# Minibinder substitutions against a Micrococcales cyclase

The target is a cyclase from Micrococcales, possibly a single domain of it.

Target sequence: MASSFTVITRARVPRERLFDLSLDIDAHLSSMSASEERAIEGVTAGGIGLGETVTWRARHFGIWFTMTVRIAELDRPRRFVDEQVRGPFRSFRHEHVFVDDSDGGTVMTDTITLASPVFGALAEQPILVPYLRRLIVERNRHLVDAR

Starting binder: NREIERLIREFRRVYREAARLAEELARRGNFNGREFNRRIERELKRKLRRLKRILRDFIRAADPDDREVEDFINKIQFAKLVIIYLRRLLRANQ

Folding the sequences together gives this model.
């Protein structure tokens, strides 16, 4: 069984730019500075494309984690998906959807589906989902502000 | 390797104990009982110390290039993260 959540973000940035920014490794690192995140393998700078991987190393609650994700699906500038191929989750999938807003901006929708390797739903619903939602909201704020 | 097998068994035991504490907390449905929160928090602290010891000993004994070793280390680290987060929630609700 897996848990899922969605974050919707509105931005005054054209979707092509927000899409490309969301695939930019340097922009991601800037948006996640609180976790001391680094890209240590794969595409470690600039834009990441379909089929490519990046390995993240990040610190959460004093614990270092390493996670490798692949861009599994990509349809510019509308949608892409990254998935864990190795890391701390039993499974992890992040879908990014970008839709034009009526005023030249973008509605960005992030859907994360995850399964915990331990504690199952007891870890997912009360702990991991709220924590990851907060991280995605914060990431999105930085991306929108970095325009 | 016998030491690796012992460490895996010890992790499973600590994991089950921690899972029971987490279930007890979920069944209660809140974080506002001071004595309850203190008891659970102390028990989780003890489980965290045991996980840290298991991790240290496992890293010393295991082949760092083995993919199964990396996967097991990730499980221990994830269990630690969950326990640390839960302890923080318990403290914040006191």
């Amino acid at each position: 069984m897996a848990s899922s959540f969605t974050v919707i973000t509105r931005a005054r940035v054209p979707r092509e730019r927000l899409f490309d920014l969301s695939l930019d490794i340097d922009a991601h690192l800037s948006s996640m500075s609180a976790s001391e995140e680094r890209a240590i393998e794969g595409v470690t700078a600039g834009g990441i494309g379909l089929g490519e991987t990046v390995t993240w190393r990040a610190r959460h609650f004093g614990i270092w984690f390493t996670m490798t994700v692949r861009i599994a699906e990509l349809d510019r500038p509308r949608r892409f998906v990254d998935e864990q191929v190795r890391g701390p989750f039993r499974s992890f999938r992040h879908e990014h959807v970008f839709v034009d807003d009526s005023d030249g901006g973008t509605v960005m929708t992030d859907t994360i589906t995850l399964a915990s390797p331990v504690f199952g739903a007891l870890a997912e619903q009360p702990i991991l989902v709220p924590y990851l939602r907060r991280l995605i909201v914060e990431r999105n704020r930085h991306l929108v502000d970095a325009r | 390797n016998r030491e690796i097998e012992r460490l895996i068994r010890e992790f499973r035991r600590v994991y089950r104990e921690a899972a029971r504490l987490a279930e007890e907390l979920a069944r209660r449905g809140n974080f506002n009982g001071r004595e309850f929160n203190r008891r659970i928090e102390r028990e989780l602290k003890r489980k965290l110390r045991r996980l840290k010891r298991i991790l240290r000993d496992f890293i010393r004994a295991a082949d760092p290039d083995d993919r199964e070793v990396e996967d097991f280390i990730n499980k221990i680290q994830f269990a630690k993260l969950v326990i640390i987060y839960l302890r923080r929630l318990l403290r914040a609700n006191q």

All structures and binding effects described here come from computational prediction, not from laboratory measurement.

## Trial 1: lysine in place of Tyr15, proline in place of Ala79

Due to these substitutions, the predicted interaction is severely undermined, and the starting binder remains the template, the best design so far. Its Tyr15, on helix 1, rests against the target's Val118 and Phe119 and hydrogen-bonds to the Phe119 backbone. The variant cannot be placed reliably. Proline may distort helix 3, or lysine may suit this nonpolar loop poorly.

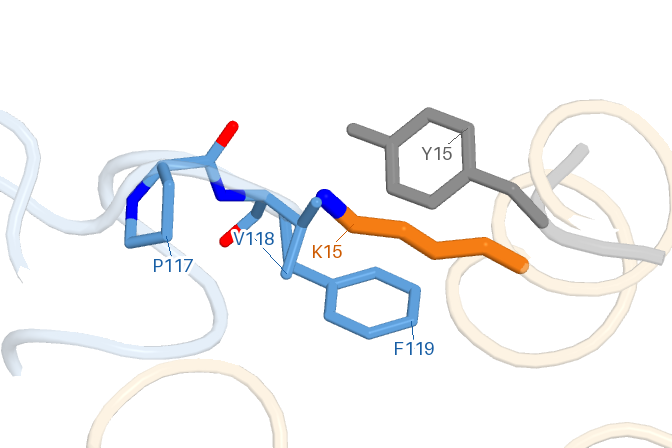
Lysine (orange) in place of Tyr15 (gray), laid onto the earlier pose beside target Pro117, Val118 and Phe119 (blue). Dashes in these pictures mark polar contacts in a single prediction; the discussion ignores those that don't recur across predictions.

## Trial 2: threonine in place of Ala18, histidine in place of Tyr85

Predicted binding is about level with the template, which stays. Threonine meets the target's Phe119 just as alanine does. On helix 3, histidine keeps tyrosine's contact with target Ile127 but loses Phe61, apparently at little net cost.

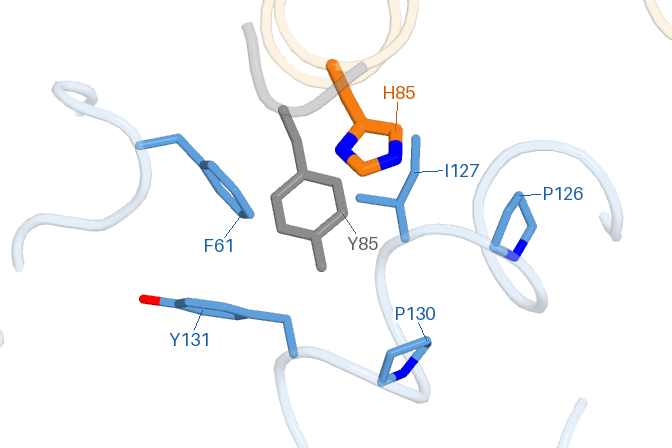
Histidine in place of Tyr85, with target Phe61, Ile127 and Tyr131.

## Trial 3: glutamate in place of Tyr15, phenylalanine in place of Asn74

Once these are introduced, the binder is predicted to bind more tightly and becomes the template. Asn74, on helix 3, lies against the target's Pro88; in a shifted pose, phenylalanine also covers Ile63 and Phe65. Glu15 retains only target Val118. The added nonpolar burial at position 74 may outweigh that loss, though neither substitution is tested alone.

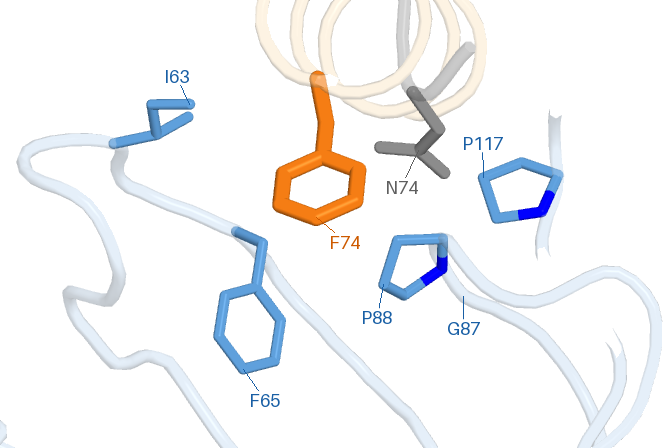
Phenylalanine in place of Asn74, with target Ile63, Phe65 and Pro88.

## Trial 4: arginine in place of Glu15, phenylalanine in place of Tyr85

This pair greatly undermines the modelled interaction, so the template is kept. Glu15 touches the target's Val118, and Tyr85 its Pro126 and Ile127, but the variant has no dependable pose. As in trial 1, position 15 carries a positive charge, though the lost tyrosine hydroxyl could also matter.

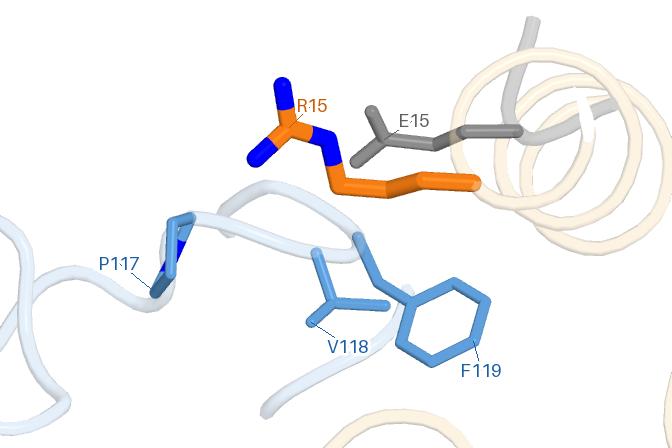
Arginine in place of Glu15, with target Pro117, Val118 and Phe119.

## Trial 5: histidine in place of Glu15, serine in place of Leu81

Predicted binding falls far below the template, and both substitutions are dropped. Histidine adds packing and a backbone hydrogen bond at the target's Phe119. Serine, however, loses leucine's hold on target Phe61 and Ile127. A small polar residue at this point on helix 3 probably leaves a hydrophobic patch unfilled.

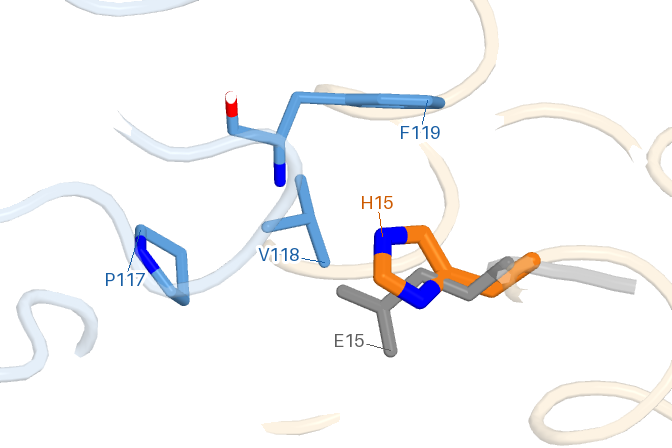
Histidine in place of Glu15, with target Val118 and Phe119.

## Trial 6: glutamine in place of Glu23, lysine in place of Glu70

With these in place, the binder is expected to be weaker, and the template stands. Either residue at position 23 only grazes the target's Leu122. Glu70 forms a salt bridge with target Arg57, leans on Phe65 and hydrogen-bonds to Thr66, while lysine makes no lasting contact. Charge reversal near an arginine is the likelier cause.

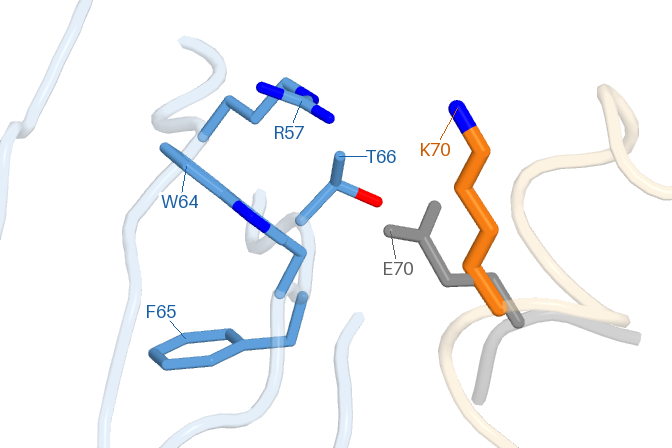
Lysine in place of Glu70, with target Arg57, Phe65 and Thr66.

## Trial 7: aspartate in place of Glu41, methionine in place of Phe78

Due to this pair, the predicted interaction is reinforced, giving a new template. Position 41, on helix 2, has no stable target contact either way. On helix 3, methionine keeps phenylalanine's contacts with target Val118, Ala123, Ile127 and Leu128, and exchanges Pro117 for Phe61. Its flexible chain may fit this hydrophobic hollow better than a rigid ring.

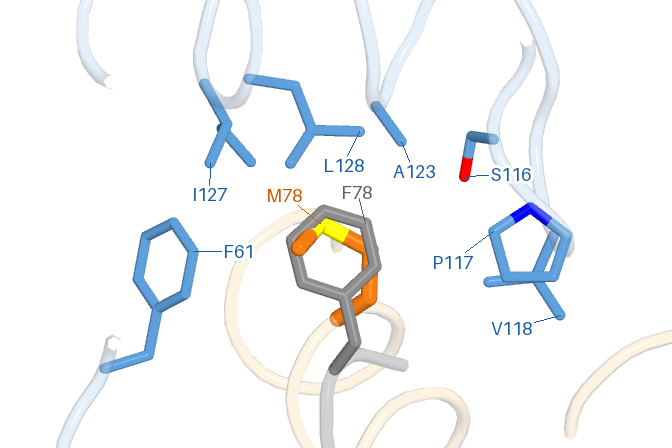
Methionine in place of Phe78, with target Phe61, Val118, Ala123, Ile127 and Leu128.

## Trial 8: tyrosine in place of Glu15, tyrosine in place of Phe74

Binding is predicted to be much weaker than the template's, so neither is kept. Tyr15 adds a hydrogen bond to the target's Phe119 backbone. Tyr74 bonds to the target's Thr66 backbone and lies on Gly87 and Pro88, giving up Phe61, Ile63 and Pro117. The pose moves and binder Glu70 trades target Arg57 for Arg86. The new hydroxyl at position 74 may favor a poorer seating.

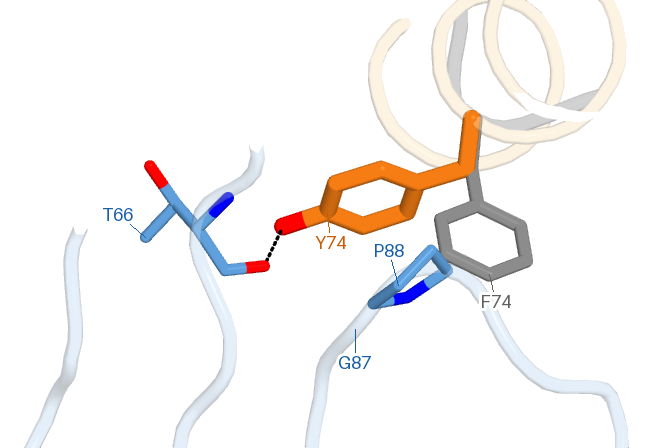
Tyrosine in place of Phe74, the old binder laid onto the new pose, with target Thr66, Gly87 and Pro88.

## Trial 9: glutamine in place of Glu15, methionine in place of Ile73

Once these are introduced, modelled binding becomes far weaker, and the template is retained. Glutamine touches the target's Val118 and Phe119 as glutamate does. Methionine loses isoleucine's contact with target Ile63, and the binder shifts. These changes do not readily explain so large a drop.

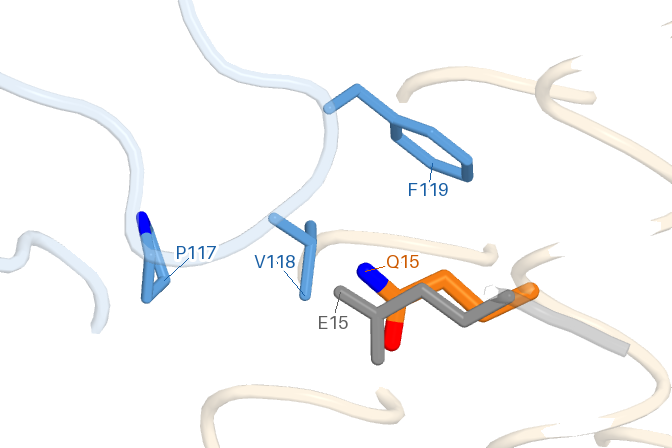
Glutamine in place of Glu15, with target Val118 and Phe119.

## Trial 10: tryptophan in place of Phe74, leucine in place of Tyr85

The predicted strength of the interaction is essentially undisturbed, and the template stays. In a shifted pose, tryptophan keeps the target's Pro88 but trades Phe61, Ile63 and Pro117 for Phe65, Thr66 and Gly87. Leucine meets target Phe61, Ile127 and Tyr131, where tyrosine meets Leu122 and Pro126. Gains and losses appear to cancel.

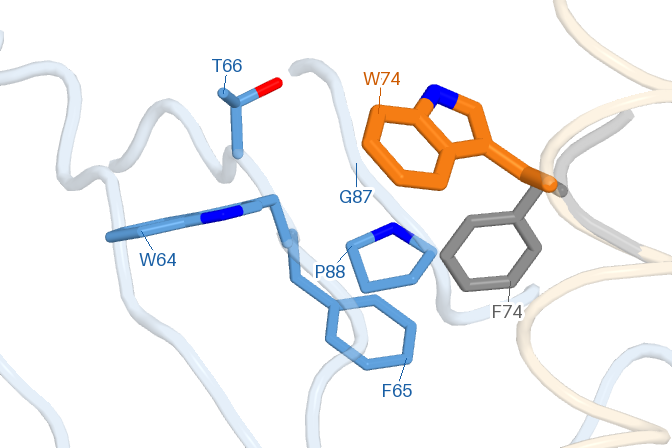
Tryptophan in place of Phe74, the old binder laid onto the new pose, with target Phe65, Thr66, Gly87 and Pro88.

## Trial 11: isoleucine in place of Ala22, phenylalanine in place of Leu81

Predicted binding improves, and this variant becomes the template. On helix 1, alanine only brushes the target's Leu122, whereas isoleucine presses on both Phe119 and Leu122. Leu81 touches target Phe61 and Ile127; phenylalanine nestles among His60, Phe61, Phe65, Leu128 and Tyr131. Both larger side chains plausibly fill nonpolar space. The pose shifts, pairing binder Glu70 with target Arg86 instead of Arg57.

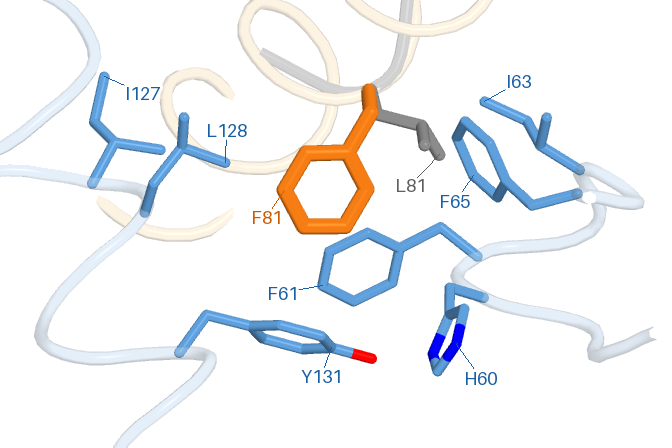
Phenylalanine in place of Leu81, the old binder laid onto the new pose, with target His60, Phe61, Phe65, Leu128 and Tyr131.

## Trial 12: phenylalanine in place of Met78, leucine in place of Phe81

With both starting residues restored, the binder is predicted to be much weaker, so the template holds. The pose changes, and Phe78 gains the target's Ala123 but misses Pro88 and Phe89, which methionine reaches. Leu81 falls back from the aromatic cluster to target Phe61 and Ile127. This supports Met78 and Phe81 as a pair without separating their contributions.

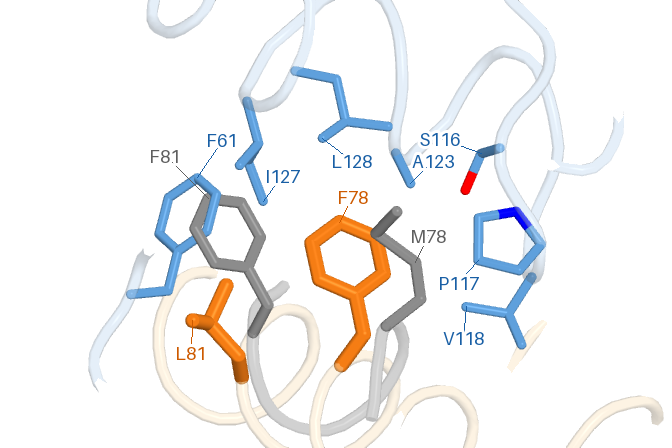
Phenylalanine in place of Met78 and leucine in place of Phe81, with target Phe61, Val118, Ile127 and Leu128.

## Trial 13: aspartate in place of Ala19, glutamine in place of Arg67

Due to these substitutions, the computed interaction is undermined, and both are discarded. Glutamine removes a positive charge beside the target's Arg86 and hydrogen-bonds to it and to Thr66. However, aspartate sets a charge against target Phe119, which alanine only skims. That mismatch may explain why the pose shifts and helix 1 loses contacts with target Val118 and Leu122.

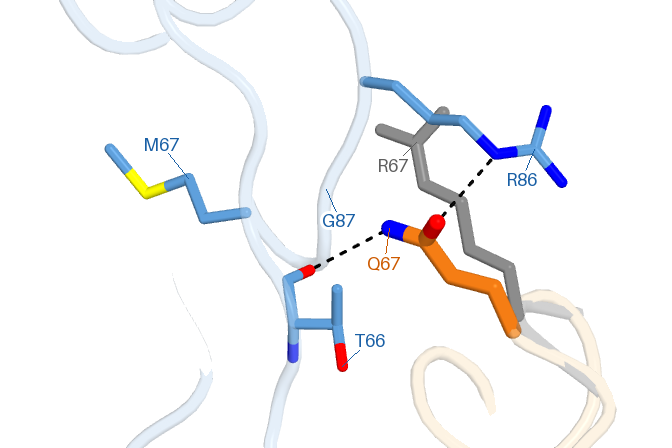
Glutamine in place of Arg67, the old binder laid onto the new pose, with target Thr66 and Arg86.

## Trial 14: isoleucine in place of Glu15, aspartate in place of Glu23

Predicted binding roughly matches the template, which is kept. Isoleucine still touches the target's Phe119 but gives up Val118 and the backbone hydrogen bond. The shorter aspartate hardly reaches target Leu122. New contacts from binder Ala19 and Val82 may compensate.

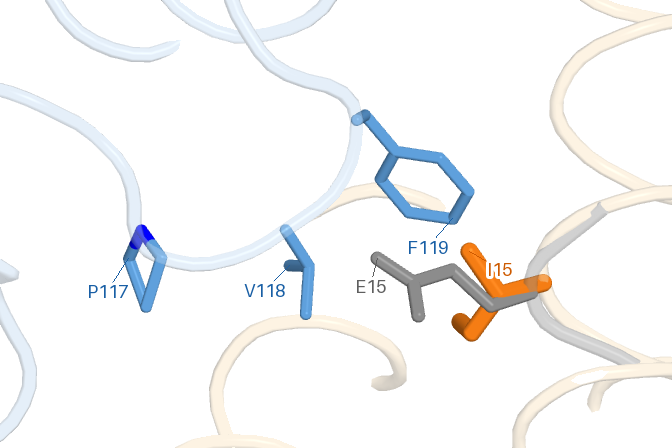
Isoleucine in place of Glu15, with target Val118 and Phe119.

## Trial 15: tyrosine in place of Glu15, asparagine in place of Phe74

Once these starting residues return, the binder is predicted to be neither tighter nor weaker, and the template stays. Tyrosine reproduces glutamate's contacts with the target's Val118 and Phe119. Asparagine keeps target Pro88 and hydrogen-bonds to the backbone of Gly87, which phenylalanine rests on. The advantage seen in trial 3 thus seems to depend on the surrounding residues and pose.

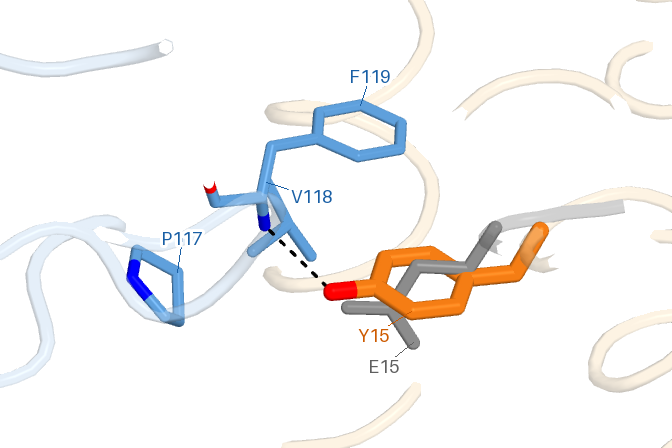
Tyrosine in place of Glu15, with target Val118 and Phe119.

## Trial 16: valine in place of Arg67, alanine in place of Lys75

The modelled interaction is about as strong as before, leaving the template in place. Valine preserves the backbone hydrogen bond to the target's Arg86, shedding both arginine's packing and its like charge, effects that may offset each other. Alanine loses most of lysine's contact with target Pro117 and Val118.

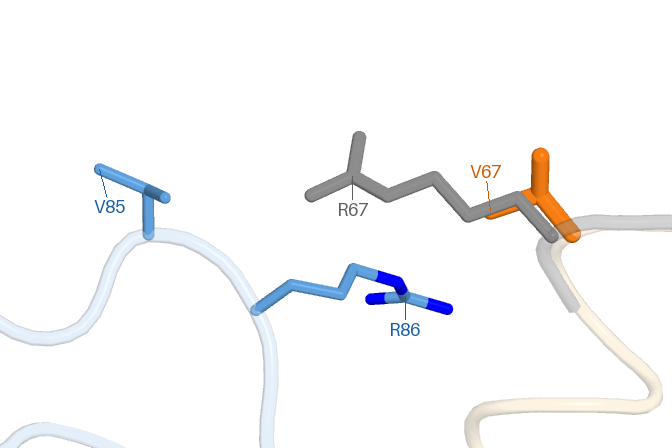
Valine in place of Arg67, with target Val85 and Arg86.

## Trial 17: leucine in place of Phe11, tyrosine in place of Phe81

Predicted binding drops far below the template, and neither substitution is carried forward. On helix 1, leucine loses phenylalanine's contact with the target's Val118. In a shifted pose, Tyr81 touches target Phe61 and bonds to its backbone but leaves His60, Phe65, Leu128 and Tyr131. The cluster may not accommodate a hydroxyl, although Leu11 could share the blame.

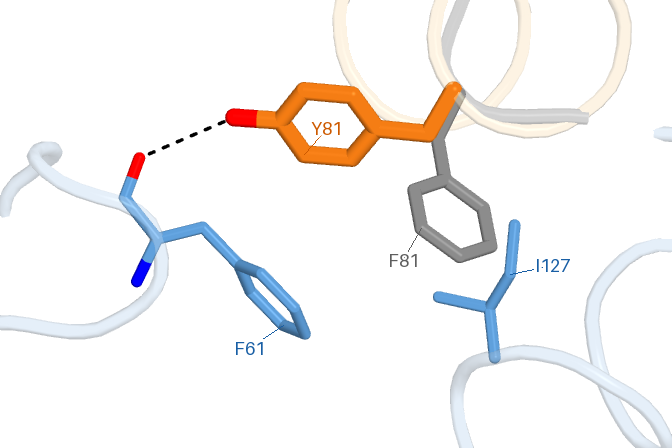
Tyrosine in place of Phe81, the old binder laid onto the new pose, with target Phe61 and Ile127.

## Final design

The best design is the template from trial 11, carrying Glu15, Ile22, Asp41, Phe74, Met78 and Phe81. It is predicted to bind far better than the starting binder, with a confidently modelled interface.

Final binder: NREIERLIREFRRVEREAARLIEELARRGNFNGREFNRRIDRELKRKLRRLKRILRDFIRAADPDDREVEDFIFKIQMAKFVIIYLRRLLRANQ

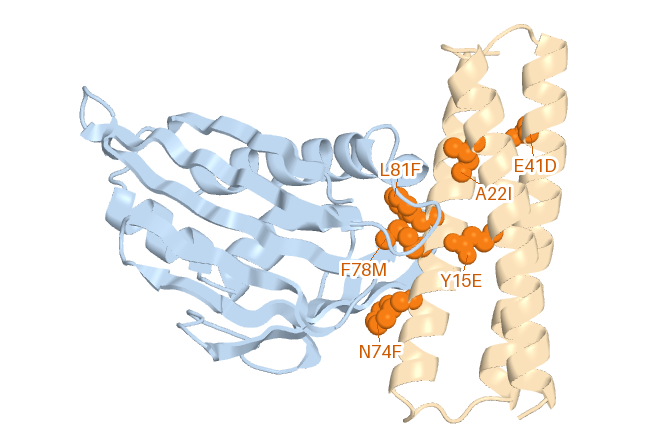
The final complex, with the target pale blue, the binder pale orange and side chains that differ from the start as orange spheres.

## What this target wants from a binder

The predictions favor a largely hydrophobic face built on helix 3. At its center, flexible Met78 spans the target's Pro88, Phe89, Pro117, Val118 and Leu128, while Phe81 fills the aromatic cluster around target Phe61, Phe65 and Tyr131. Helix 1 covers the target's Val118, Phe119 and Leu122, with nonpolar bulk at binder position 22 appearing useful. An acidic residue at binder position 70 can pair with target Arg57 or Arg86, depending on the pose.

Other binder positions are more permissive in the backgrounds tried: 15 accepts glutamate, tyrosine or isoleucine, 74 accepts phenylalanine, tryptophan or asparagine, and 85 accepts tyrosine, histidine or leucine.

Since substitutions come in pairs, the warnings are inferences. The predictions most clearly disfavor serine or tyrosine at binder position 81 and lysine at 70. They also suggest avoiding proline at 79, positive charge at 15, aspartate at 19 and tyrosine at 74. An extra hydrogen bond is not expected to make up for lost hydrophobic packing.